A phenylalanine on a helix of the target lies among side chains from both antibody chains, with an arginine one turn away. The target is a glutaredoxin domain-containing protein from Caudoviricetes, and the binder is an antibody Fv. All structures and binding outcomes here are computed predictions, and none has been measured in the laboratory.

The target sequence is: MVKVYSKYNCKNCKQVKRLLKFSEIDYVEINVEDNEEAFKYVKEELGFSNLPVIVAQDVEPFEFNSIKVNEFVKSHAHG

The starting design is: VH: QVQLVQSGAEVKKPGASVKVSCKASGYSFDIDYIHWVRQAPGQGLEWMGYIFVENGRTKYNEKFRGKATMTSDTSASTAYMELSSLRSDDTAVYYCARLNVFYLSLAYWGQGTTVTVSS VL: DIVMTQSPSTLSASVGDRVTITCKASQDIDNYLAWYQQKPGKAPKLLISDASDLDSGVPSRFSGSGSGTEFTLTISSLQPDDFATYFCQQVFSKPRTFGQGTKLEIK

Here is the predicted structure of the unmutated complex.
Amino acid sequence: MVKVYSKYNCKNCKQVKRLLKFSEIDYVEINVEDNEEAFKYVKEELGFSNLPVIVAQDVEPFEFNSIKVNEFVKSHAHG
Amino acid sequence: QVQLVQSGAEVKKPGASVKVSCKASGYSFDIDYIHWVRQAPGQGLEWMGYIFVENGRTKYNEKFRGKATMTSDTSASTAYMELSSLRSDDTAVYYCARLNVFYLSLAYWGQGTTVTVSS
Amino acid sequence: DIVMTQSPSTLSASVGDRVTITCKASQDIDNYLAWYQQKPGKAPKLLISDASDLDSGVPSRFSGSGSGTEFTLTISSLQPDDFATYFCQQVFSKPRTFGQGTKLEIK
């Protein structure tokens, strides 16, 4: 299960979600502005402040970084 | 700097086939999607499809399914497009282009390969 | 297929003019639109992504706007290098269709 932590009016969030959809990678979006527990998880437990944050079973969670996004998609893409 | 260098111009007779190559060079962490776009003389651009070079997966514009076959050779950083059963209306410039995966726009283009089909 | 319709097909203008080229989509494509410039005998060059984001190295006199079904490319003060054909492309769904092009000619 791939989780994408996002917020409203987030350009990078929109771009990453679009890339995942294009690459046929299924994901669940969790908007941290609508979910106090998700916000605390990303900010306090993971220590991240740059959205989107990607959480998946087979990789370390990472905040937005174009290199890491490309590597993640390369290893998970179906098309 | 990323560069895409395509094979040279081809002149073919109807019924023949042609294989165009597109060699990528330069350092990049981007996902390697190579798109193919054609432009008939005096006409606009037509999207033909793409190949994900690293695993060979393709998506075609249905207009070109059966006409175009896209393949890749990852060890050579090269994508190929073969056009079969050529007709005079296949005469065009064929471009390869590399996708910007964040915008889904075509950021880097090859110089184009002119394919002329004449009897 | 999503049809992209550009207007005008041909535009005559002078150096220094402000010009606007319009692209209309047959359905809502959000901001999933790119603009390209093509000179005779050359490959297209990416100008704008996501309707309004200038590609690296593109002069600031180029700008784009719009979302949904209507989009514009504006050149605020034409330079001699800007006489070319301009294409929009939707990247919302496959096939990733282009508009038919707008030829910008010197008056």

Numbering runs sequentially along each chain rather than by an antibody scheme. Binder residues carry the prefix VH or VL, while bare names, such as that pair, Phe22 and Arg18, belong to the target. Each round mutates the incumbent, the best design so far, and is judged against it.

Round 1 tests VH Tyr33Gln. In CDR-H1, this tyrosine rests against Phe22 and hydrogen-bonds to the backbone of Gly79. Applied to this binder, the mutation yields far looser predicted binding, and no reliable complex emerges. Glutamine can still form hydrogen bonds, so the missing ring is the likelier cause. The tyrosine stays.

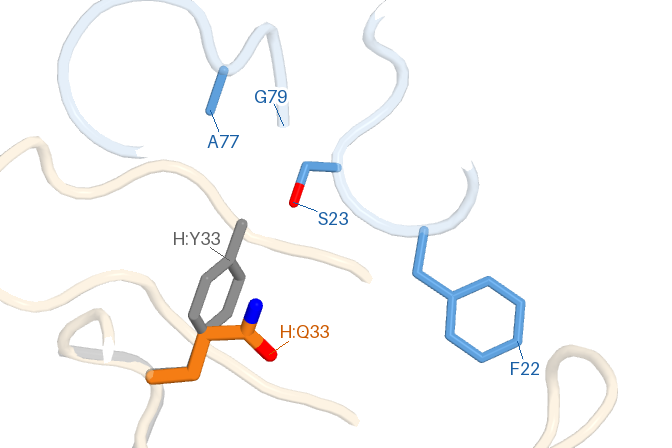
VH Tyr33Gln near Phe22, Ser23, Ala77 and Gly79, with the old side chain gray, the new one orange and target residues blue. The close-ups each come from a single predicted structure, whose polar contacts are dashed; only those that persist from model to model count as bonds in the text.

For round 2, consider VL Tyr32Glu, at a CDR-L1 tyrosine that lies against Arg18. Predicted affinity is neither appreciably raised nor lowered, so the incumbent stands. Glutamate keeps the packing and adds a salt bridge to Arg18, while VH Ile31 loses touch with Asn70. Pairing charges costs them some hydration, which may offset the gain.

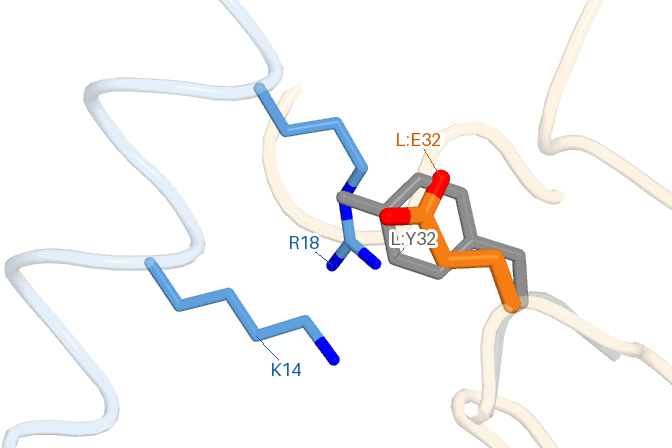
VL Tyr32Glu beside target Lys14 and Arg18.

Round 3 makes VH Ile31Pro in CDR-H1, where isoleucine meets Asn70 and Val73. Modelled engagement of the target intensifies, and this variant becomes the incumbent. Proline retains both neighbours and also reaches Lys74. Its ring restricts the backbone and may steady the loop against this helix.

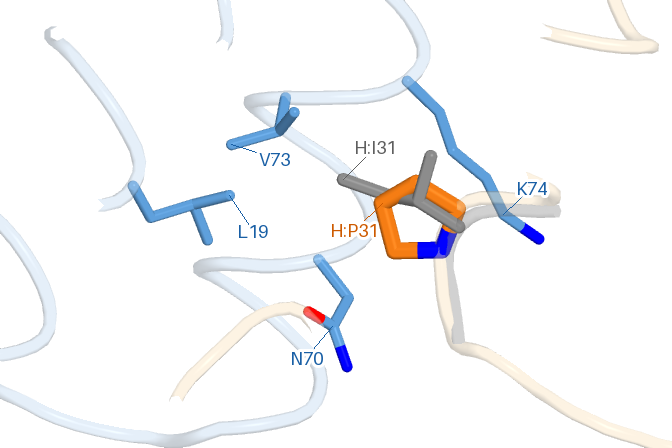
VH Ile31Pro with target Leu19, Asn70, Val73 and Lys74.

Round 4 turns to VH Phe102Ile in CDR-H3. The phenylalanine sits among Gln15, Ser66, Val69 and Asn70, and its backbone hydrogen-bonds to Arg18. If isoleucine is introduced, the predicted verdict is severe impairment, and the incumbent remains. The variant cannot be placed with confidence. A shorter, branched side chain probably cannot span these two stretches of the target as the ring does.

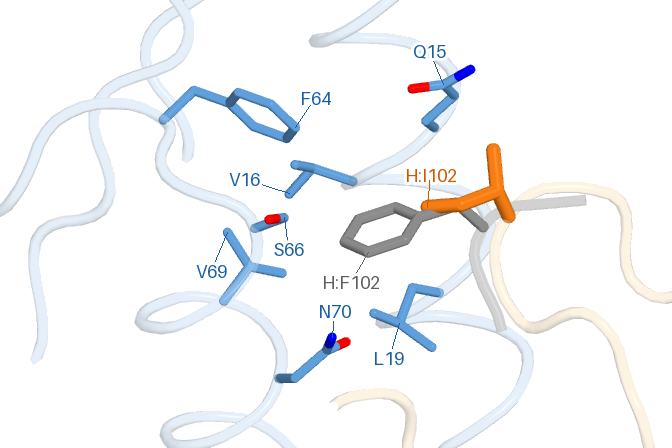
VH Phe102Ile among target Gln15, Leu19, Ser66, Val69 and Asn70.

Round 5 pairs VH Glu54Leu with VL Asp50Glu. The CDR-H2 glutamate only grazes Lys74, while the CDR-L2 aspartate forms a salt bridge with Arg18. Together the mutations yield a far looser binder in prediction, with no dependable pose, and both are dropped. A longer acid may misalign the bridge, or removing charge near Lys74 may hurt; the pair cannot tell us which.

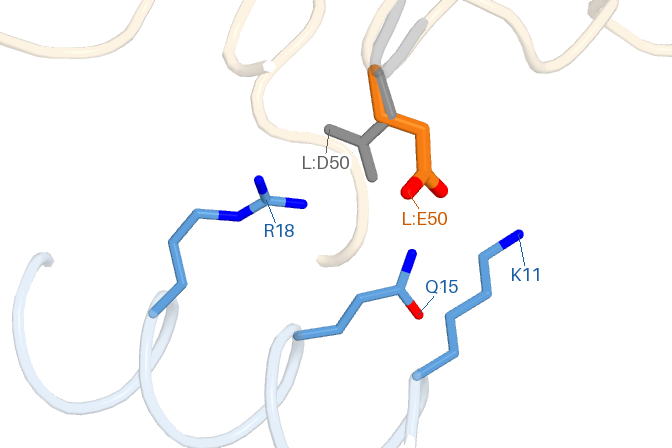
VL Asp50Glu, laid onto the earlier design's pose, with target Lys11, Gln15 and Arg18.

In round 6, consider VL Tyr32Asp with VL Asp53Phe. The tyrosine leans on Arg18, and the CDR-L2 aspartate pairs with Lys11. Computed affinity is about level with the incumbent, which stays. VL Asp32 keeps the packing and forms salt bridges with Lys14 and Arg18, whereas VL Phe53 merely brushes Lys11. Elsewhere, VH Tyr33 gains a hydrogen bond to Ser23, and VL Lys94 engages Phe22. These gains plausibly balance the lost bridge.

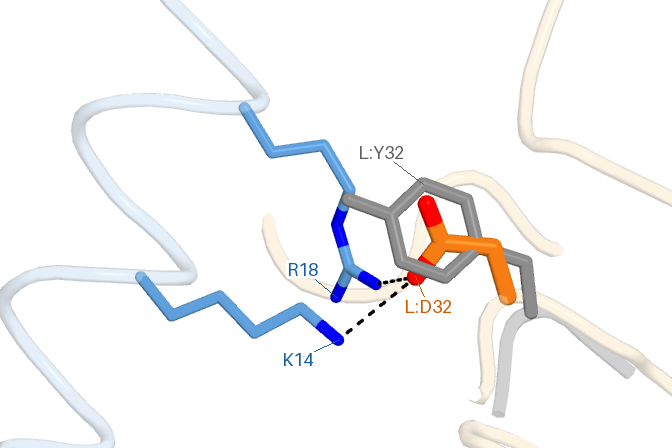
VL Tyr32Asp beside target Lys14 and Arg18.

Round 7 tests VL Asp53Glu, lengthening the acid that pairs with Lys11. Predicted engagement wanes sharply, no trustworthy pose remains, and aspartate is retained. The extra methylene might misplace the charge, but the previous variant loses this bridge without a net penalty, so the contacts do not explain so large a drop.

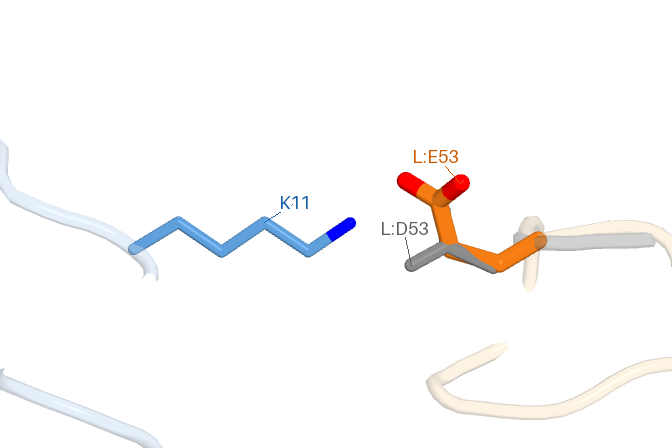
VL Asp53Glu, laid onto the earlier design's pose, with target Lys11.

Round 8 brings VH Ser28Thr, at a CDR-H1 serine in glancing contact with Lys74. If threonine is introduced, the expected verdict is essentially no change, and the incumbent holds. The new residue has no consistent partner on the target, suggesting a position at the margin of the site.

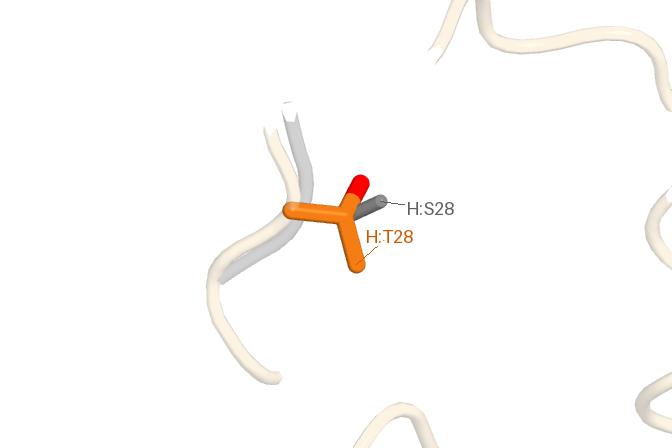
VH Ser28Thr, with no target residue near enough to draw.

Round 9 makes VH Val101Phe in CDR-H3, where valine contacts Leu19. This mutation yields a looser predicted binder and is set aside. The ring reaches Leu19, Phe22 and Val73, and VL Tyr32 picks up Lys14, but VH Phe102 loses Ser66, Val69 and Asn70. The added bulk seems to dislodge its neighbour, so judge a mutation by the whole interface.

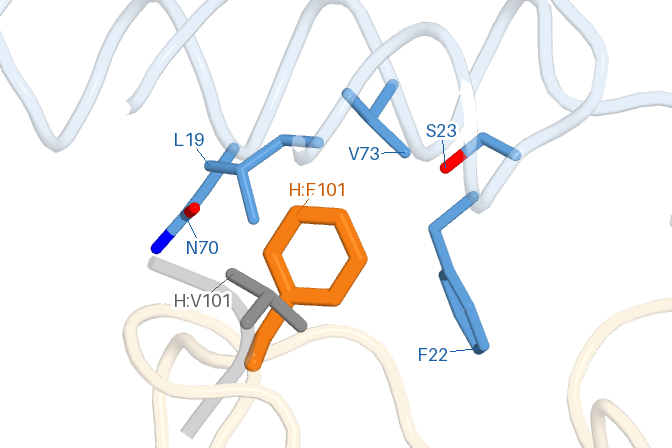
VH Val101Phe with target Leu19, Phe22, Asn70 and Val73.

For round 10, consider VH Phe29Thr in CDR-H1. In the incumbent, the ring touches Ile67 and the backbone hydrogen-bonds to Lys74. Predicted affinity is raised, and the mutation is carried forward. Threonine keeps the backbone bond but gives up Ile67, and VL Arg96 leaves Phe22. No new contact accounts for the gain; perhaps a smaller residue lets the loop settle more comfortably.

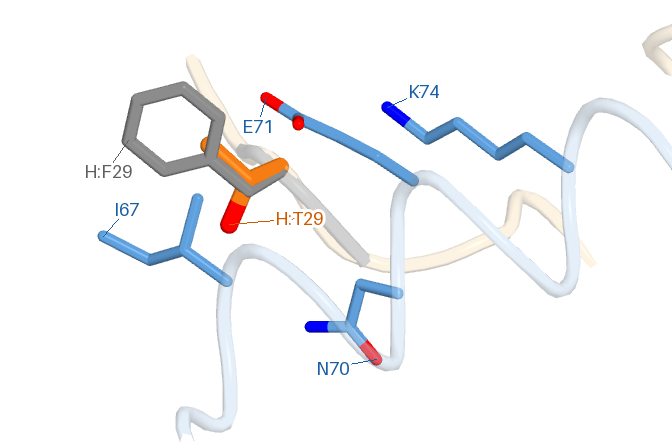
VH Phe29Thr near target Ile67, Asn70, Glu71 and Lys74.

Round 11 combines VH Asp30Trp and VH Leu104Tyr. The CDR-H1 aspartate hydrogen-bonds to Asn70, and the CDR-H3 leucine nestles against Arg18 and Phe22. Modelled engagement wanes steeply, leaving no credible arrangement of the complex, and neither mutation is kept. Both add bulk, so crowding is plausible at either position.

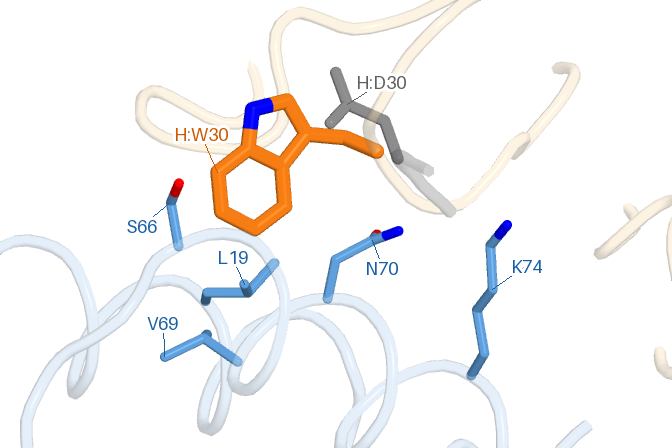
VH Asp30Trp with target Ser66, Val69, Asn70 and Lys74.

Round 12 changes only the leucine against Arg18 and Phe22, through VH Leu104Arg. If arginine is introduced, the computed verdict is heavy impairment, and leucine stays. The pose is too uncertain to read. A long cation beside Arg18 probably brings repulsion and crowding, and a preference for a compact hydrophobe would also fit the preceding round.

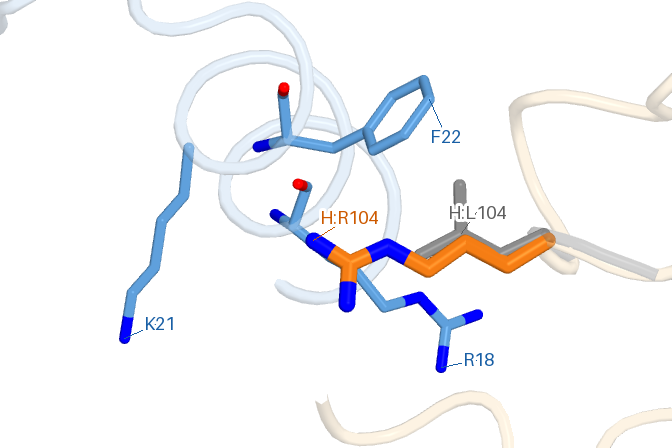
VH Leu104Arg, laid onto the earlier design's pose, with target Arg18, Lys21 and Phe22.

Round 13 tests VL Asp53Arg, reversing the charge that pairs with Lys11. Applied to the incumbent, it yields much looser predicted binding without a reliable pose, and is discarded. Repulsion from Lys11 is likely, but glutamate also fares badly here, so side-chain length may matter as well as charge.

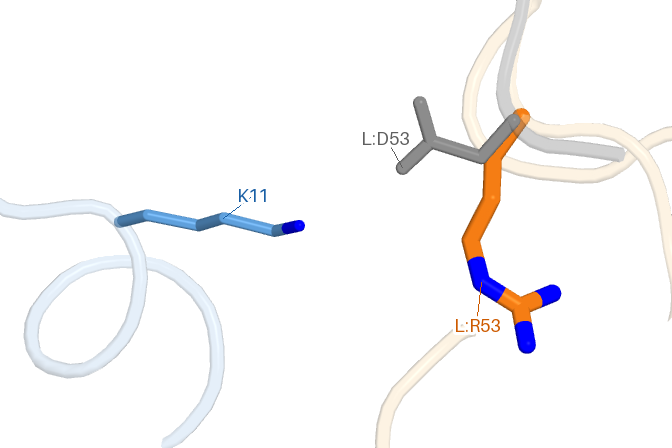
VL Asp53Arg beside target Lys11.

In round 14, consider VH Arg57Tyr with VL Tyr32Glu. The CDR-H2 arginine lies along His78 and Gly79 and hydrogen-bonds to the His78 backbone, while the VL tyrosine rests on Arg18. Predicted affinity is greatly raised, and both mutations enter the incumbent.

VH Tyr57 hydrogen-bonds to Glu24 and sits against Glu24 and His78, and VL Glu32 adds its salt bridge to Arg18. VH Tyr33 and VH Phe52 also close around His78, although VH Tyr50 loses its bond to Gly79 and VH Phe102 its contact with Asn70. Since VL Tyr32Glu alone is neutral in round 2, the aromatic cluster is a plausible explanation, but VH Arg57Tyr is never tested alone and the gain belongs to the pair.

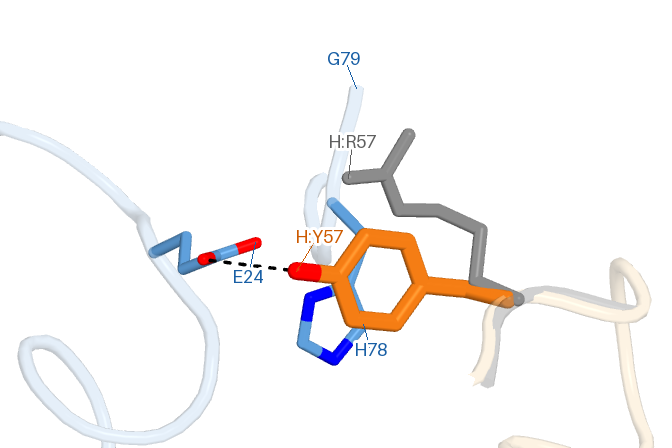
VH Arg57Tyr with target Glu24, His78 and Gly79.

Round 15 couples VH Phe52Leu with the reversal VL Glu32Tyr. The CDR-H2 phenylalanine covers Ala77 and His78, and the glutamate pairs with Arg18. Modelled engagement persists nearly unchanged, so the incumbent stands. Leucine only skims Ala77 and His78, while tyrosine contacts Lys14 and Arg18 without a salt bridge. Either both changes are mild or their effects cancel.

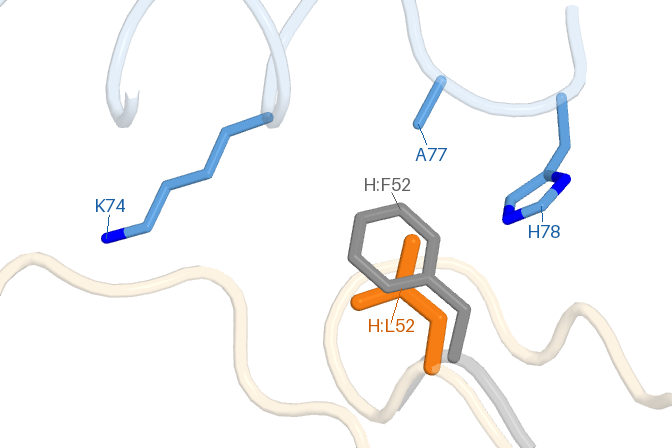
VH Phe52Leu near target Lys74, Ala77 and His78.

Round 16 makes VH Asp30Glu, at the aspartate that hydrogen-bonds to Asn70. If glutamate is introduced, the predicted verdict is no real change, and aspartate remains. The longer acid lies against Asn70 without the hydrogen bond, suggesting that this particular bond is replaceable.

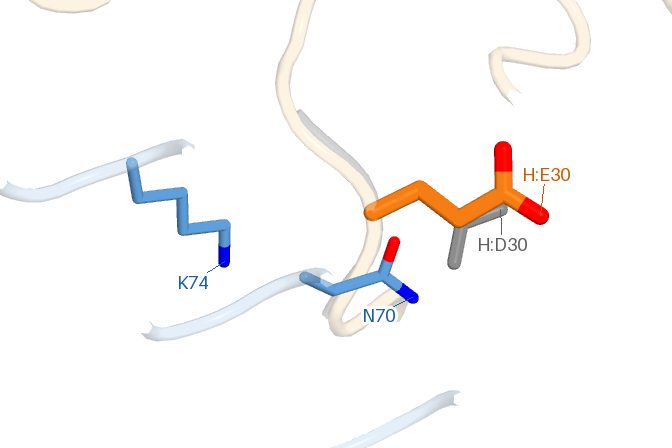
VH Asp30Glu beside target Asn70 and Lys74.

Round 17 tests VH Tyr103Glu in CDR-H3, where tyrosine hydrogen-bonds to Lys11. The mutation yields looser computed binding and is not kept. Glutamate loses that bond and makes only faint contact with Gln15 and Arg18. Its charge should suit this basic patch, but it apparently lacks the tyrosine's reach.

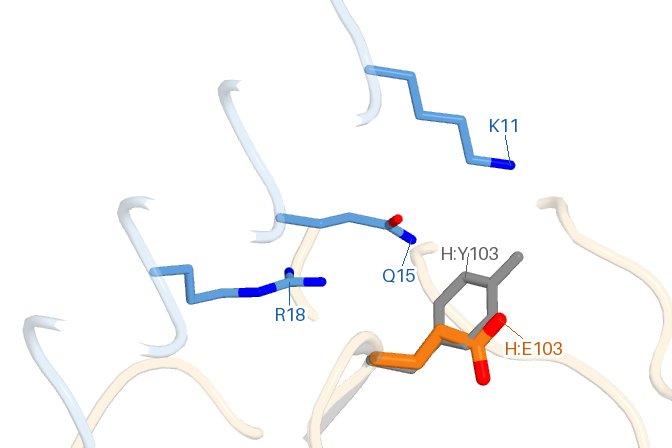
VH Tyr103Glu with target Lys11, Gln15 and Arg18.

For round 18, consider VH Phe52Asn, replacing the ring over Ala77 and His78. Predicted affinity is greatly lowered, and the incumbent stays. Asparagine scarcely reaches Ala77 and Gly79. VH Tyr33 lets go of His78 and, along with VH Tyr50 and VH Tyr57, picks up Gly79. Given that leucine is tolerated in the paired variant of round 15, nonpolar bulk here probably helps organize the cluster around His78.

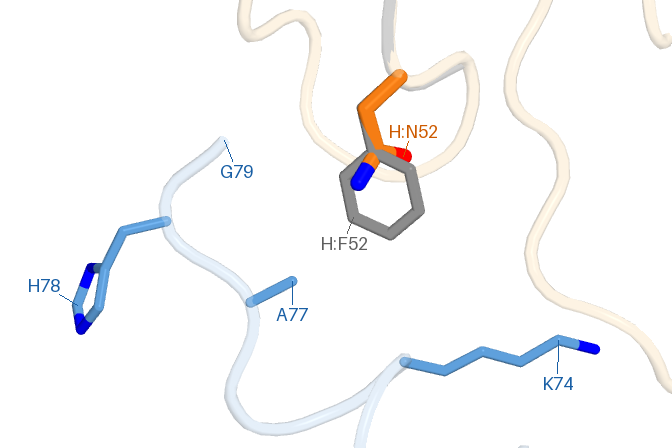
VH Phe52Asn near target Lys74, Ala77, His78 and Gly79.

The best design overall is that of round 14, carrying VH Phe29Thr, VH Ile31Pro, VH Arg57Tyr and VL Tyr32Glu. Its predicted binding is far better than that of the starting design, and its interface is modelled with confidence.

Its sequence is: VH: QVQLVQSGAEVKKPGASVKVSCKASGYSTDPDYIHWVRQAPGQGLEWMGYIFVENGYTKYNEKFRGKATMTSDTSASTAYMELSSLRSDDTAVYYCARLNVFYLSLAYWGQGTTVTVSS VL: DIVMTQSPSTLSASVGDRVTITCKASQDIDNELAWYQQKPGKAPKLLISDASDLDSGVPSRFSGSGSGTEFTLTISSLQPDDFATYFCQQVFSKPRTFGQGTKLEIK

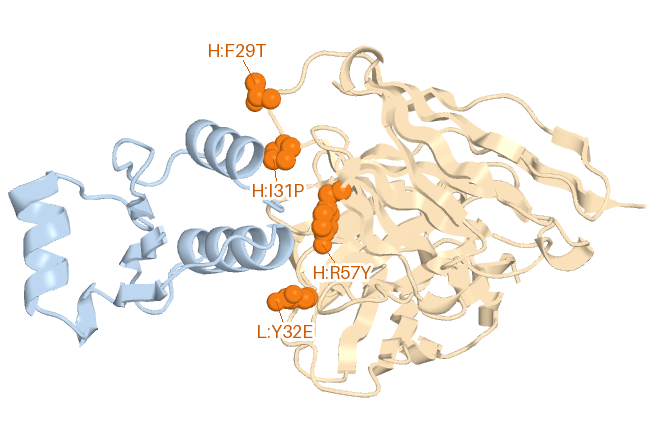
The whole final complex, with the target pale blue, the binder pale orange and side chains that differ from the start as orange spheres.

Against this target, the predictions favor a closely fitted nonpolar centre. Phe22 is met by the rings of VH Tyr33 and VH Tyr50 and by VH Leu99 and VH Leu104. Small VH Val101 covers Leu19 and appears to leave room for aromatic VH Phe102 against Gln15, Ser66 and Val69. Around Glu24 and His78, the favored arrangement has VH Tyr57, a hydrophobe at VH 52 and the salt bridge of VH Lys59. Along the helix bearing Asn70 and Lys74, VH Thr29 and VH Pro31 are preferred, while VH 28 and VH 30 accept conservative changes.

The basic patch of Lys11, Lys14 and Arg18 is met by short acids, respectively VL Asp53, VL Asp30 and VL Asp50, with VH Tyr103 also reaching Lys11. VL 32 accommodates either tyrosine or an acid. The predictions argue against removing the rings at VH 33, VH 102 and VH 103, enlarging VH 101, putting a small polar residue at VH 52, or placing arginine at VH 104 or VL 53. Even glutamate for aspartate is disfavored at VL 53, so matching the target's charge is not enough by itself.